Our target is a bacterial mRNA interferase, an enzyme that cuts messenger RNA. The site we are looking at spans two helices, a short strand and nearby loops, including the tail of the chain. Against it we have a 90-residue minibinder. Every structure and binding outcome here is a computed estimate, and none has been measured.

The target's sequence: MSDETPTRGEVWLVRLPRAVGAELQRDRPAVVVSSPAFDTSLVRIIVPLTTWQSDFSERFNKFLIPVTDRNGLQADSAADFLQVRSVSTERLMRRVGVLRADEVEEIVAGIVIAIDYRA

The starting binder's sequence: GEKTRVFFDGDSRLEVTLERLSETRLRVTAKVTYPDPAKGTQEIRAEPKEIPANSQAIFVMERFAAQVNANVKAKGELEPKALLHEPYKR

Modelled complex:
């Protein structure tokens, strides 16, 4: 199915702008986590991915996403949910795959913790 | 294998158990014990999760959230790492 509308759970190649400090930048995969309620919006909420490194298992902001047949990743990756951000749909260049629903649920749970929703 | 480890946040106690299911998958169990001024010691158990080795399980419960890294060392030793968060205080 040809579908140019980015939707929740999809992995897209995203063009991130020049960054400062520890912010992720450059073209890289990201997972769309926005609610489908906002699929007509010109922005999406995404979590960028980076290549998994073994020391990430000591961190609490890195969620492991192994390569699968469906997710389009070139290597085992980390969803860095502290780097969640809004991007224009113009930055979402092409869809490369889909994460499993349970992986999306865990990433979103990480965001919930990271923003301290309970406060 | 199986490994249990305890973590604390103030007076609240998180007990994490990692159970090795295969070379690449673990079952993670979380139990929180906490004092309640009216009810005394209370206990919440989360539904277990099966996740890849070295991945994270996140448990969001009524009063607490726990992040559990299901770490497996090079020799197969289970070494859980966790944080306990208390959402919604009185």
């Amino acid at each position: 199915m040809s579908d140019e509308t980015p939707t929740r759970g999809e992995v897209w190649l995203v063009r991130l702008p020049r960054a400062v400090g520890a912010e992720l930048q450059r073209d890289r995969p990201a997972v769309v986590v926005s609610s489908p309620a906002f699929d007509t919006s010109l922005v999406r909420i995404i979590v960028p991915l980076t290549t998994w490194q073994s020391d990430f298992s000591e961190r609490f902001n890195k969620f492991l996403i192994p390569v699968t047949d469906r997710n389009g990743l070139q290597a085992d990756s980390a969803a860095d949910f502290l780097q969640v951000r809004s991007v224009s749909t113009e930055r979402l260049m092409r869809r490369v795959g889909v994460l499993r629903a349970d992986e999306v649920e865990e990433i979103v749970a990480g965001i919930v913790i990271a923003i301290d929703y309970r406060a | 294998g199986e490994k249990t480890r305890v973590f604390f946040d103030g007076d609240s106690r998180l007990e994490v158990t990692l159970e090795r299911l295969s070379e690449t998958r673990l079952r993670v169990t979380a139990k929180v014990t906490y004092p309640d001024p009216a009810k005394g010691t209370q206990e919440i158990r989360a539904e277990p999760k099966e996740i890849p080795a070295n991945s994270q399980a996140i448990f969001v419960m009524e009063r607490f959230a726990a992040q559990v890294n299901a770490n497996v060392k090079a020799k197969g030793e289970l070494e859980p790492k966790a944080l306990l968060h208390e959402p919604y205080k009185r």

Each step changes one binder residue in the running best, which to begin with is the starting design.

S55T appears inconsequential for predicted binding. Serine, on the binder's sixth strand, rests against the target's L64, and threonine, with its extra methyl group, does the same. We keep serine.

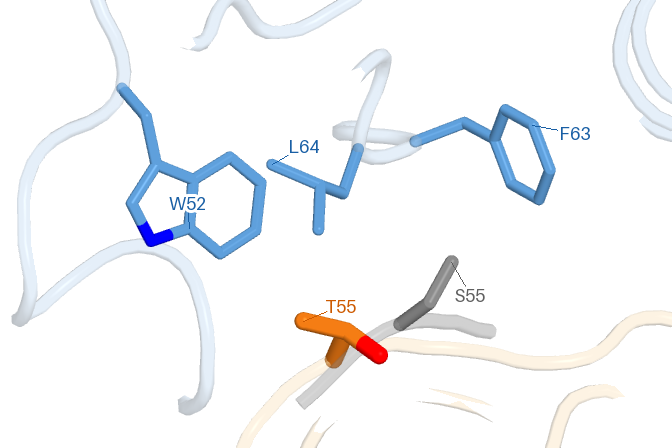
S55T beside the target's W52, F63 and L64, with the old side chain in gray, the new one in orange and target residues in blue. The close-ups each come from a single predicted structure, whose polar contacts are dashed; a bond that most other predictions lack is treated as absent in the text.

With Q67I, the binder is predicted to be tighter than the running best. On the seventh strand, glutamine hydrogen-bonds to the backbone of the target's F60 and lies against F60 and I113. Isoleucine gives up the bond, keeps both neighbours and adds the target's F81, while the binder's I58 and H85 gain contacts too. A hydrocarbon side chain probably suits this greasy patch better than an amide. We carry Q67I forward.

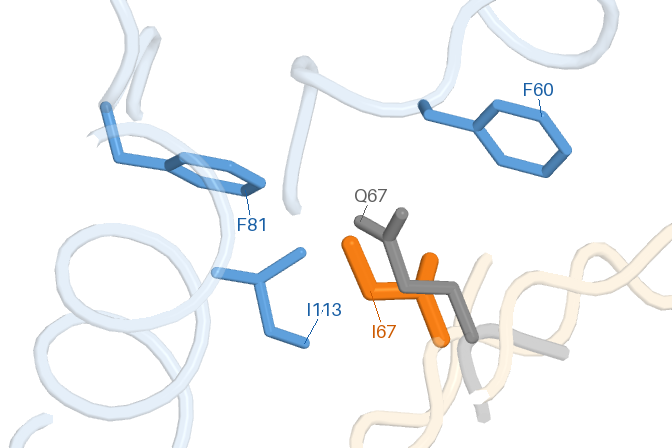
Q67I with the target's F60, F81 and I113.

From what the model says, Q56V likely diminishes binding. This sixth-strand glutamine hydrogen-bonds to the target's backbone at F60. Valine has no polar group to offer and only grazes the surrounding loop, and the binder's I58 loses its backbone bond to the target's E106. The position seems to need polar reach.

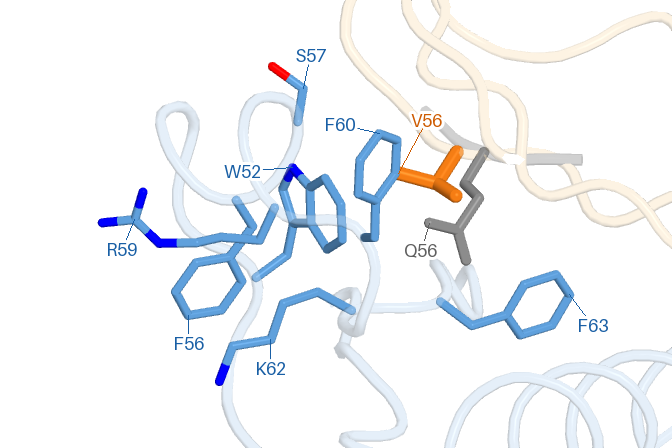
Q56V with the target's W52, F56, S57, R59 and F60.

Grafting Q56R onto the running best is predicted to loosen its grip greatly. The model cannot place this binder with confidence, so there are no new contacts to read. Arginine is long and polar, but its bulk and charge may be unwelcome near the target's R59 and K62. Glutamine stays.

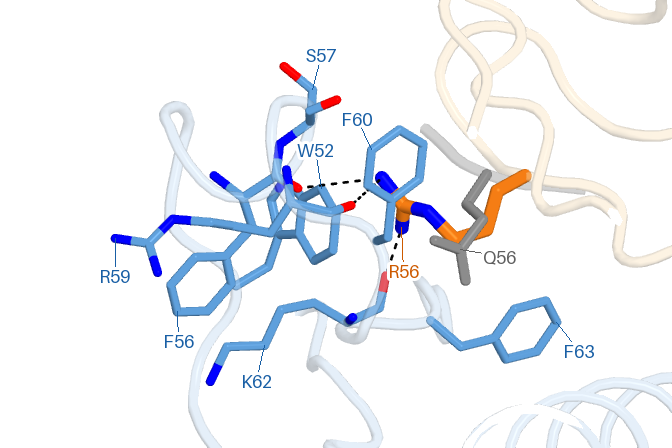
Q56R with the target's R59, F60 and K62.

K49I appears detrimental to predicted binding. Lysine, on the fifth strand, lies against the target's E106 and forms a salt bridge with it. Isoleucine is shorter and uncharged, and finds no lasting partner. Losing the charge pair is the likely cost, so we keep lysine.

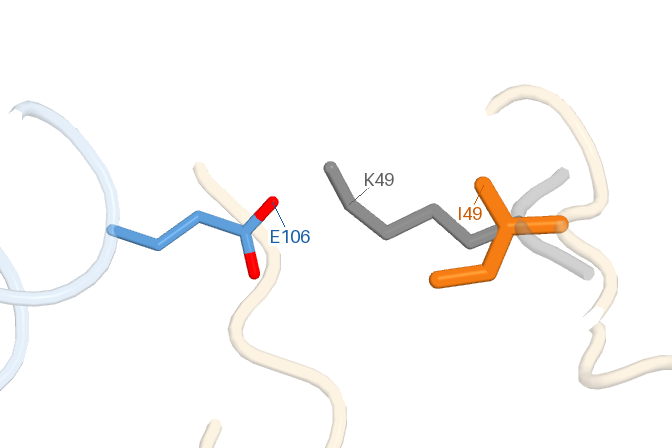
K49I with the target's E106.

With P87Y, we get a binder predicted to be tighter than the running best. Proline, in the binder's closing loop, touches the target's Y117 and makes a backbone hydrogen bond with A119. Tyrosine only brushes Y117, R118 and A119, so the contacts don't explain the gain. Perhaps removing proline's rigid ring lets the loop settle differently. P87Y joins Q67I.

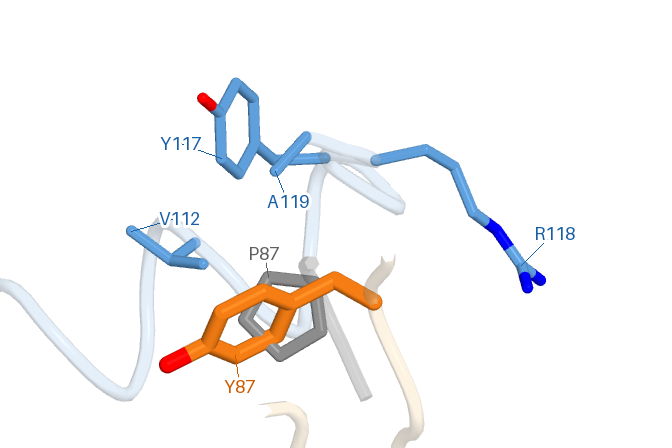
P87Y with the target's V112, Y117, R118 and A119.

The model suggests that A66M has no real effect on binding. Alanine, on the seventh strand, is only in glancing contact with the target's I113, and the longer methionine gets no more out of it. We stay with alanine.

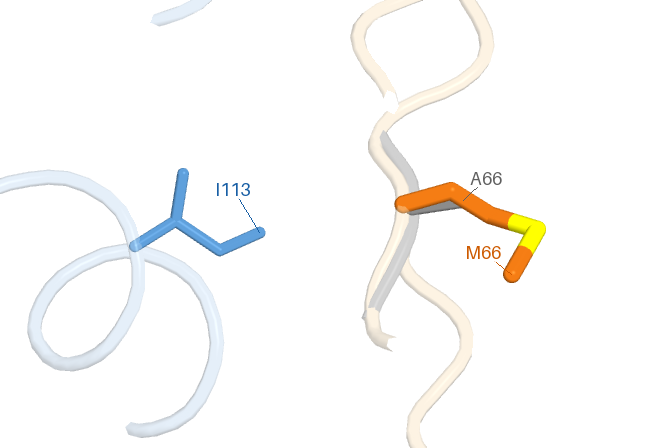
A66M with the target's I113.

Putting I58N into the running best sharply loosens its predicted grip. This sixth-strand isoleucine nestles among the target's F63, F81, E106 and A109, and its backbone bonds to E106. With asparagine, no reliable complex emerges. A polar amide is presumably a poor fit for so hydrophobic a hollow, and isoleucine remains.

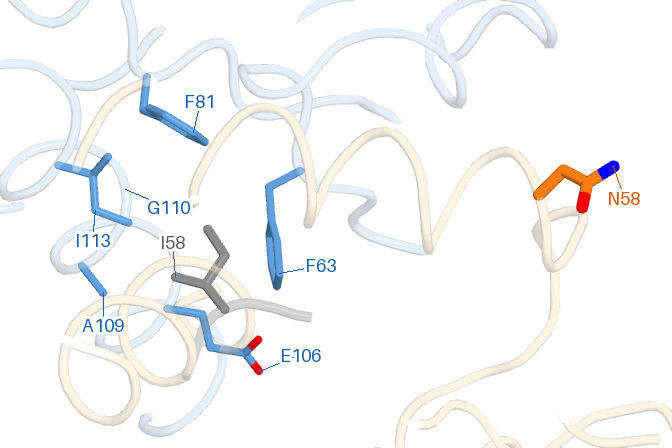
I58N, laid onto the earlier design's pose, with the target's F63, F81, E106 and A109.

H85Y appears to harm predicted binding. Histidine, on the eighth strand, leans on the target's I113 and D116 and bonds to the backbone of Y117. Tyrosine keeps all that and adds hydrogen bonds to D116 and R118. But the binder's I58 loses the target's A109, and its I67 loses F81. The larger ring may buy contacts at the edge by unsettling the centre, so we keep histidine.

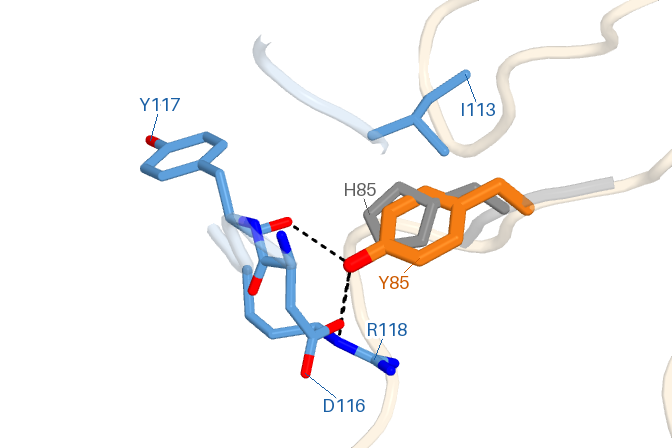
H85Y with the target's I113, D116, Y117 and R118.

With R5E, the binder is expected to be on par with the running best. The change reverses a charge on the first strand, but neither side chain holds any contact with the target. Arginine stays.

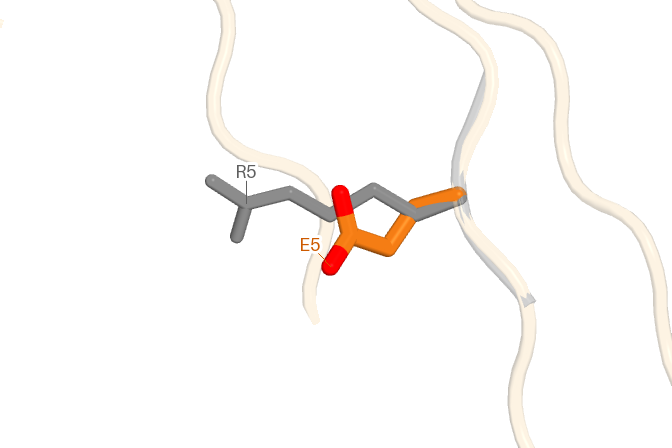
R5E, with no target residue close enough to be drawn.

According to the model, S55Y likely diminishes binding a great deal. Where serine touches the target's L64, tyrosine also reaches W52. Yet the binder's P52 comes away from L64, and its I58 loses the backbone bond to E106. Since threonine was tolerated, the trouble is probably the size of the ring. We drop the change.

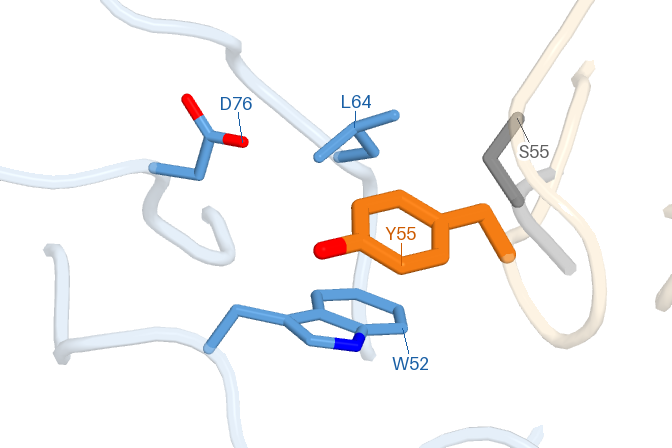
S55Y with the target's W52, L64 and D76.

Grafting on I67L is predicted to loosen the grip considerably. Leucine meets the same target residues as isoleucine, F60, F81 and I113, but the binder's I58 slips off F81 and A109. So being hydrophobic is not enough. Isoleucine branches next to the backbone, which tends to favor strands and may fit this patch more exactly. It stays.

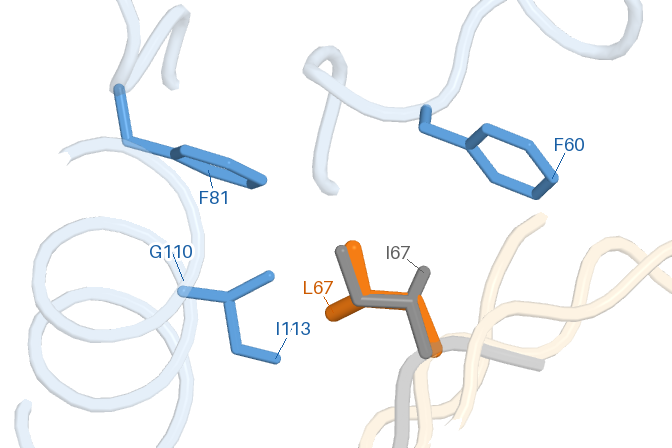
I67L with the target's F60, F81 and I113.

Y88V appears to make no difference to predicted binding. In the closing loop, tyrosine and valine alike merely skim the target's A119, so there seems little to win or lose. We keep tyrosine.

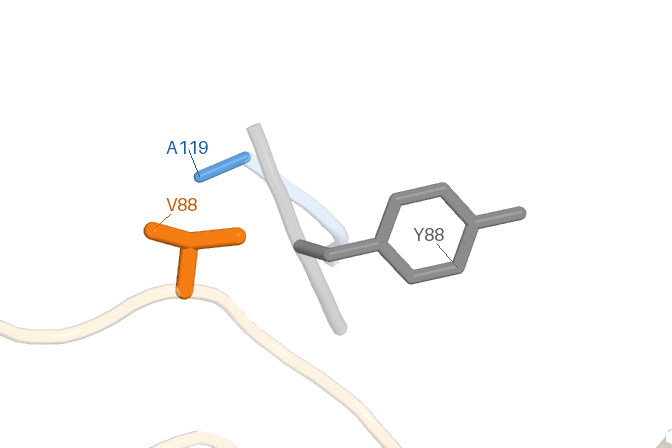
Y88V with the target's A119.

N71Q gives a binder predicted to roughly match the running best. Asparagine, on the seventh strand, sits against the target's S57 and bonds to its backbone. Glutamine keeps the touch without the bond, while other contacts come and go. That bond looks dispensable, at least with another amide here, but asparagine remains.

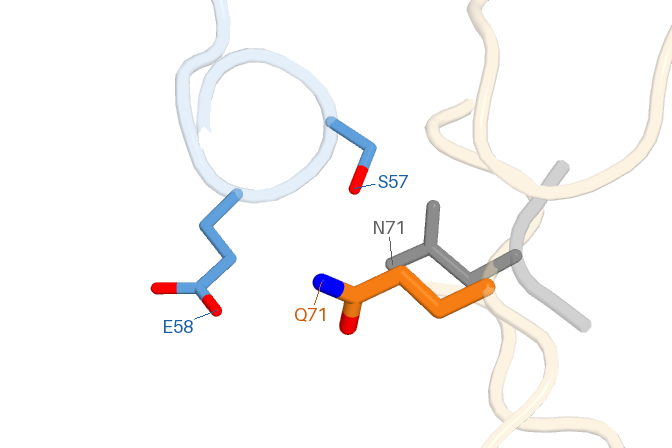
N71Q with the target's S57 and E58.

From what the model says, N71H likely weakens binding severely. Histidine trades asparagine's backbone bond for a different hydrogen bond to the target's S57, and presses against E58. The binder's K73 loses its salt bridge to E58. Since glutamine managed without the backbone bond, the stiff ring is the more plausible culprit. We set it aside.

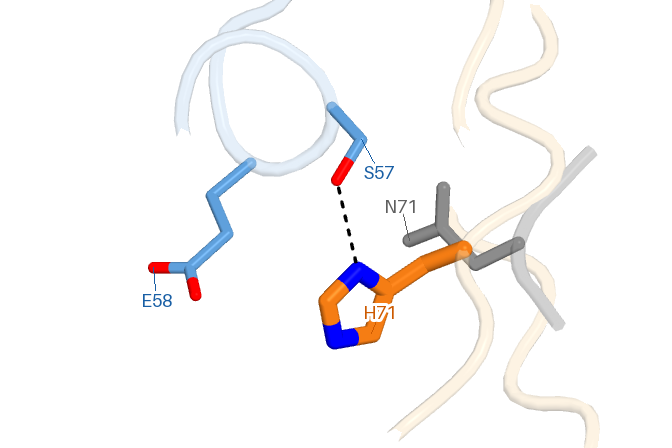
N71H with the target's S57 and E58.

Grafting S55T onto the running best, which now carries Q67I/P87Y, improves its predicted grip. Serine touches only the target's L64, whereas threonine now reaches W52 as well. Next door, the binder's Q56 moves its hydrogen bonding from the target's F60 backbone to those of F56 and R59, and the binder's D9 pairs with the target's R118. The methyl group may fill a small gap without tyrosine's crowding. This same change was neutral in the starting design, so its value evidently depends on the rest of the binder. We carry it forward.

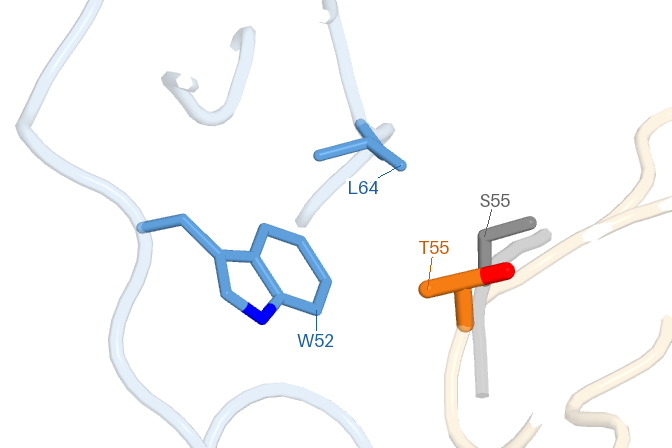
S55T with the target's W52 and L64.

N54Y appears strongly detrimental to predicted binding. Both side chains, on the sixth strand, rest on the target's S57. With tyrosine, though, the binder's Q56 swaps its bond to the target's F56 backbone for one to K62. The ring may disturb the fit along this loop, although the contacts hardly account for so large a loss. Asparagine stays.

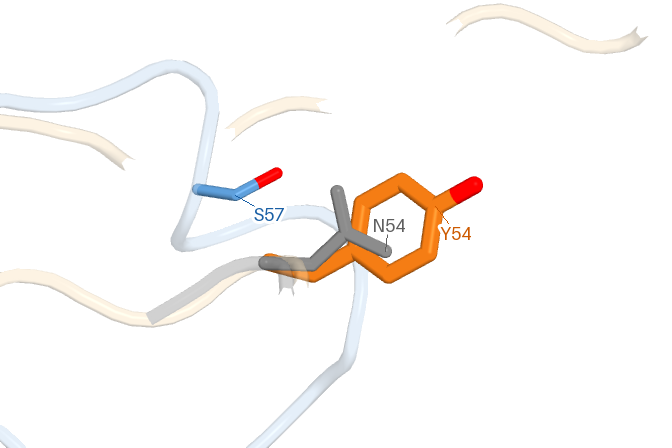
N54Y with the target's S57.

With I58M, the binder is predicted to be looser than the running best. Isoleucine at this point contacts the target's F63 and E106, and methionine adds A109 and I113. Touching more is not necessarily fitting better. Methionine keeps the hydrophobic character that asparagine lacked, but its flexible chain probably fills the hollow less well than a compact, branched one. We keep isoleucine.

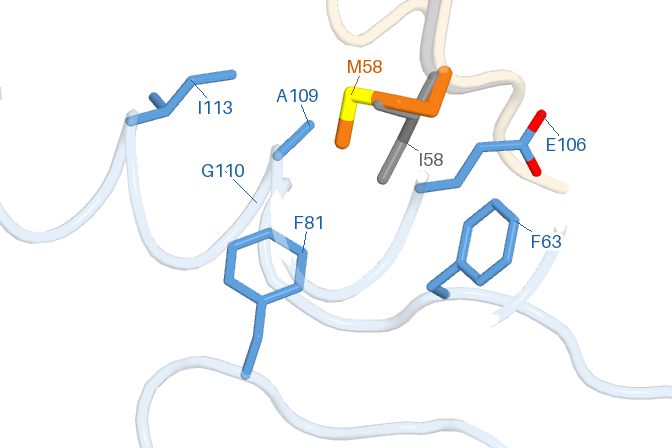
I58M with the target's F63, E106, A109 and I113.

The model indicates that N71Y likely diminishes binding. Tyrosine stays against the target's S57 without asparagine's backbone bond, and the binder's K81 loses its salt bridge to the target's E58. As with histidine, a ring here comes with a broken charge pair at E58, which may be why both fare worse than the amides. We leave it out.

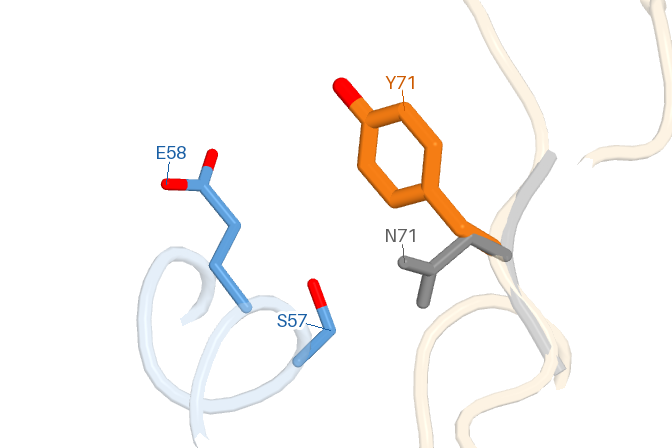
N71Y with the target's S57 and E58.

The best design overall is therefore S55T/Q67I/P87Y. It is predicted to bind far better than the starting design, and its interface is modelled with confidence.

Its sequence: GEKTRVFFDGDSRLEVTLERLSETRLRVTAKVTYPDPAKGTQEIRAEPKEIPANTQAIFVMERFAAIVNANVKAKGELEPKALLHEYYKR

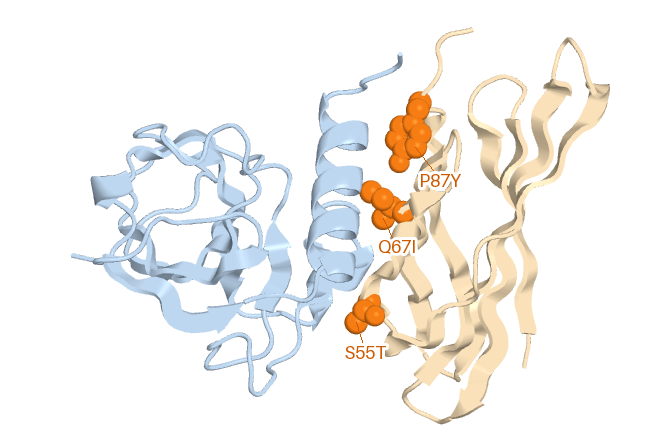
The whole final complex, with the target in pale blue, the binder in pale orange and the side chains that differ from the start as orange spheres.

So what does this target want? At the centre, the predictions favor branched hydrophobic side chains, specifically isoleucine at binder positions 58 and 67, facing the target's F60, F63, F81 and I113. The binder's A65 and L83 add to that surface, though we have not varied them. Along the target's loop from F56 to F60, the predictions favor neutral amides: glutamine at 56, asparagine at 54, and asparagine or glutamine at 71, with the untested N69 also bonding to the backbone. They favor a small threonine at 55 beside the target's W52 and L64, and lysine at 49 opposite E106. Toward the target's tail, they prefer histidine at 85 and tyrosine over proline at 87. Binder positions 5, 66 and 88 seem indifferent to the changes tried.

What the predictions advise against is tyrosine at 54, 55 or 85, either ring tried at 71, valine or arginine at 56, asparagine at 58 and isoleucine at 49. Even close hydrophobic substitutes, methionine at 58 and leucine at 67, are expected to cost binding. Across this site, the predictions favor a side chain that fits without disturbing its neighbours over one that simply touches more.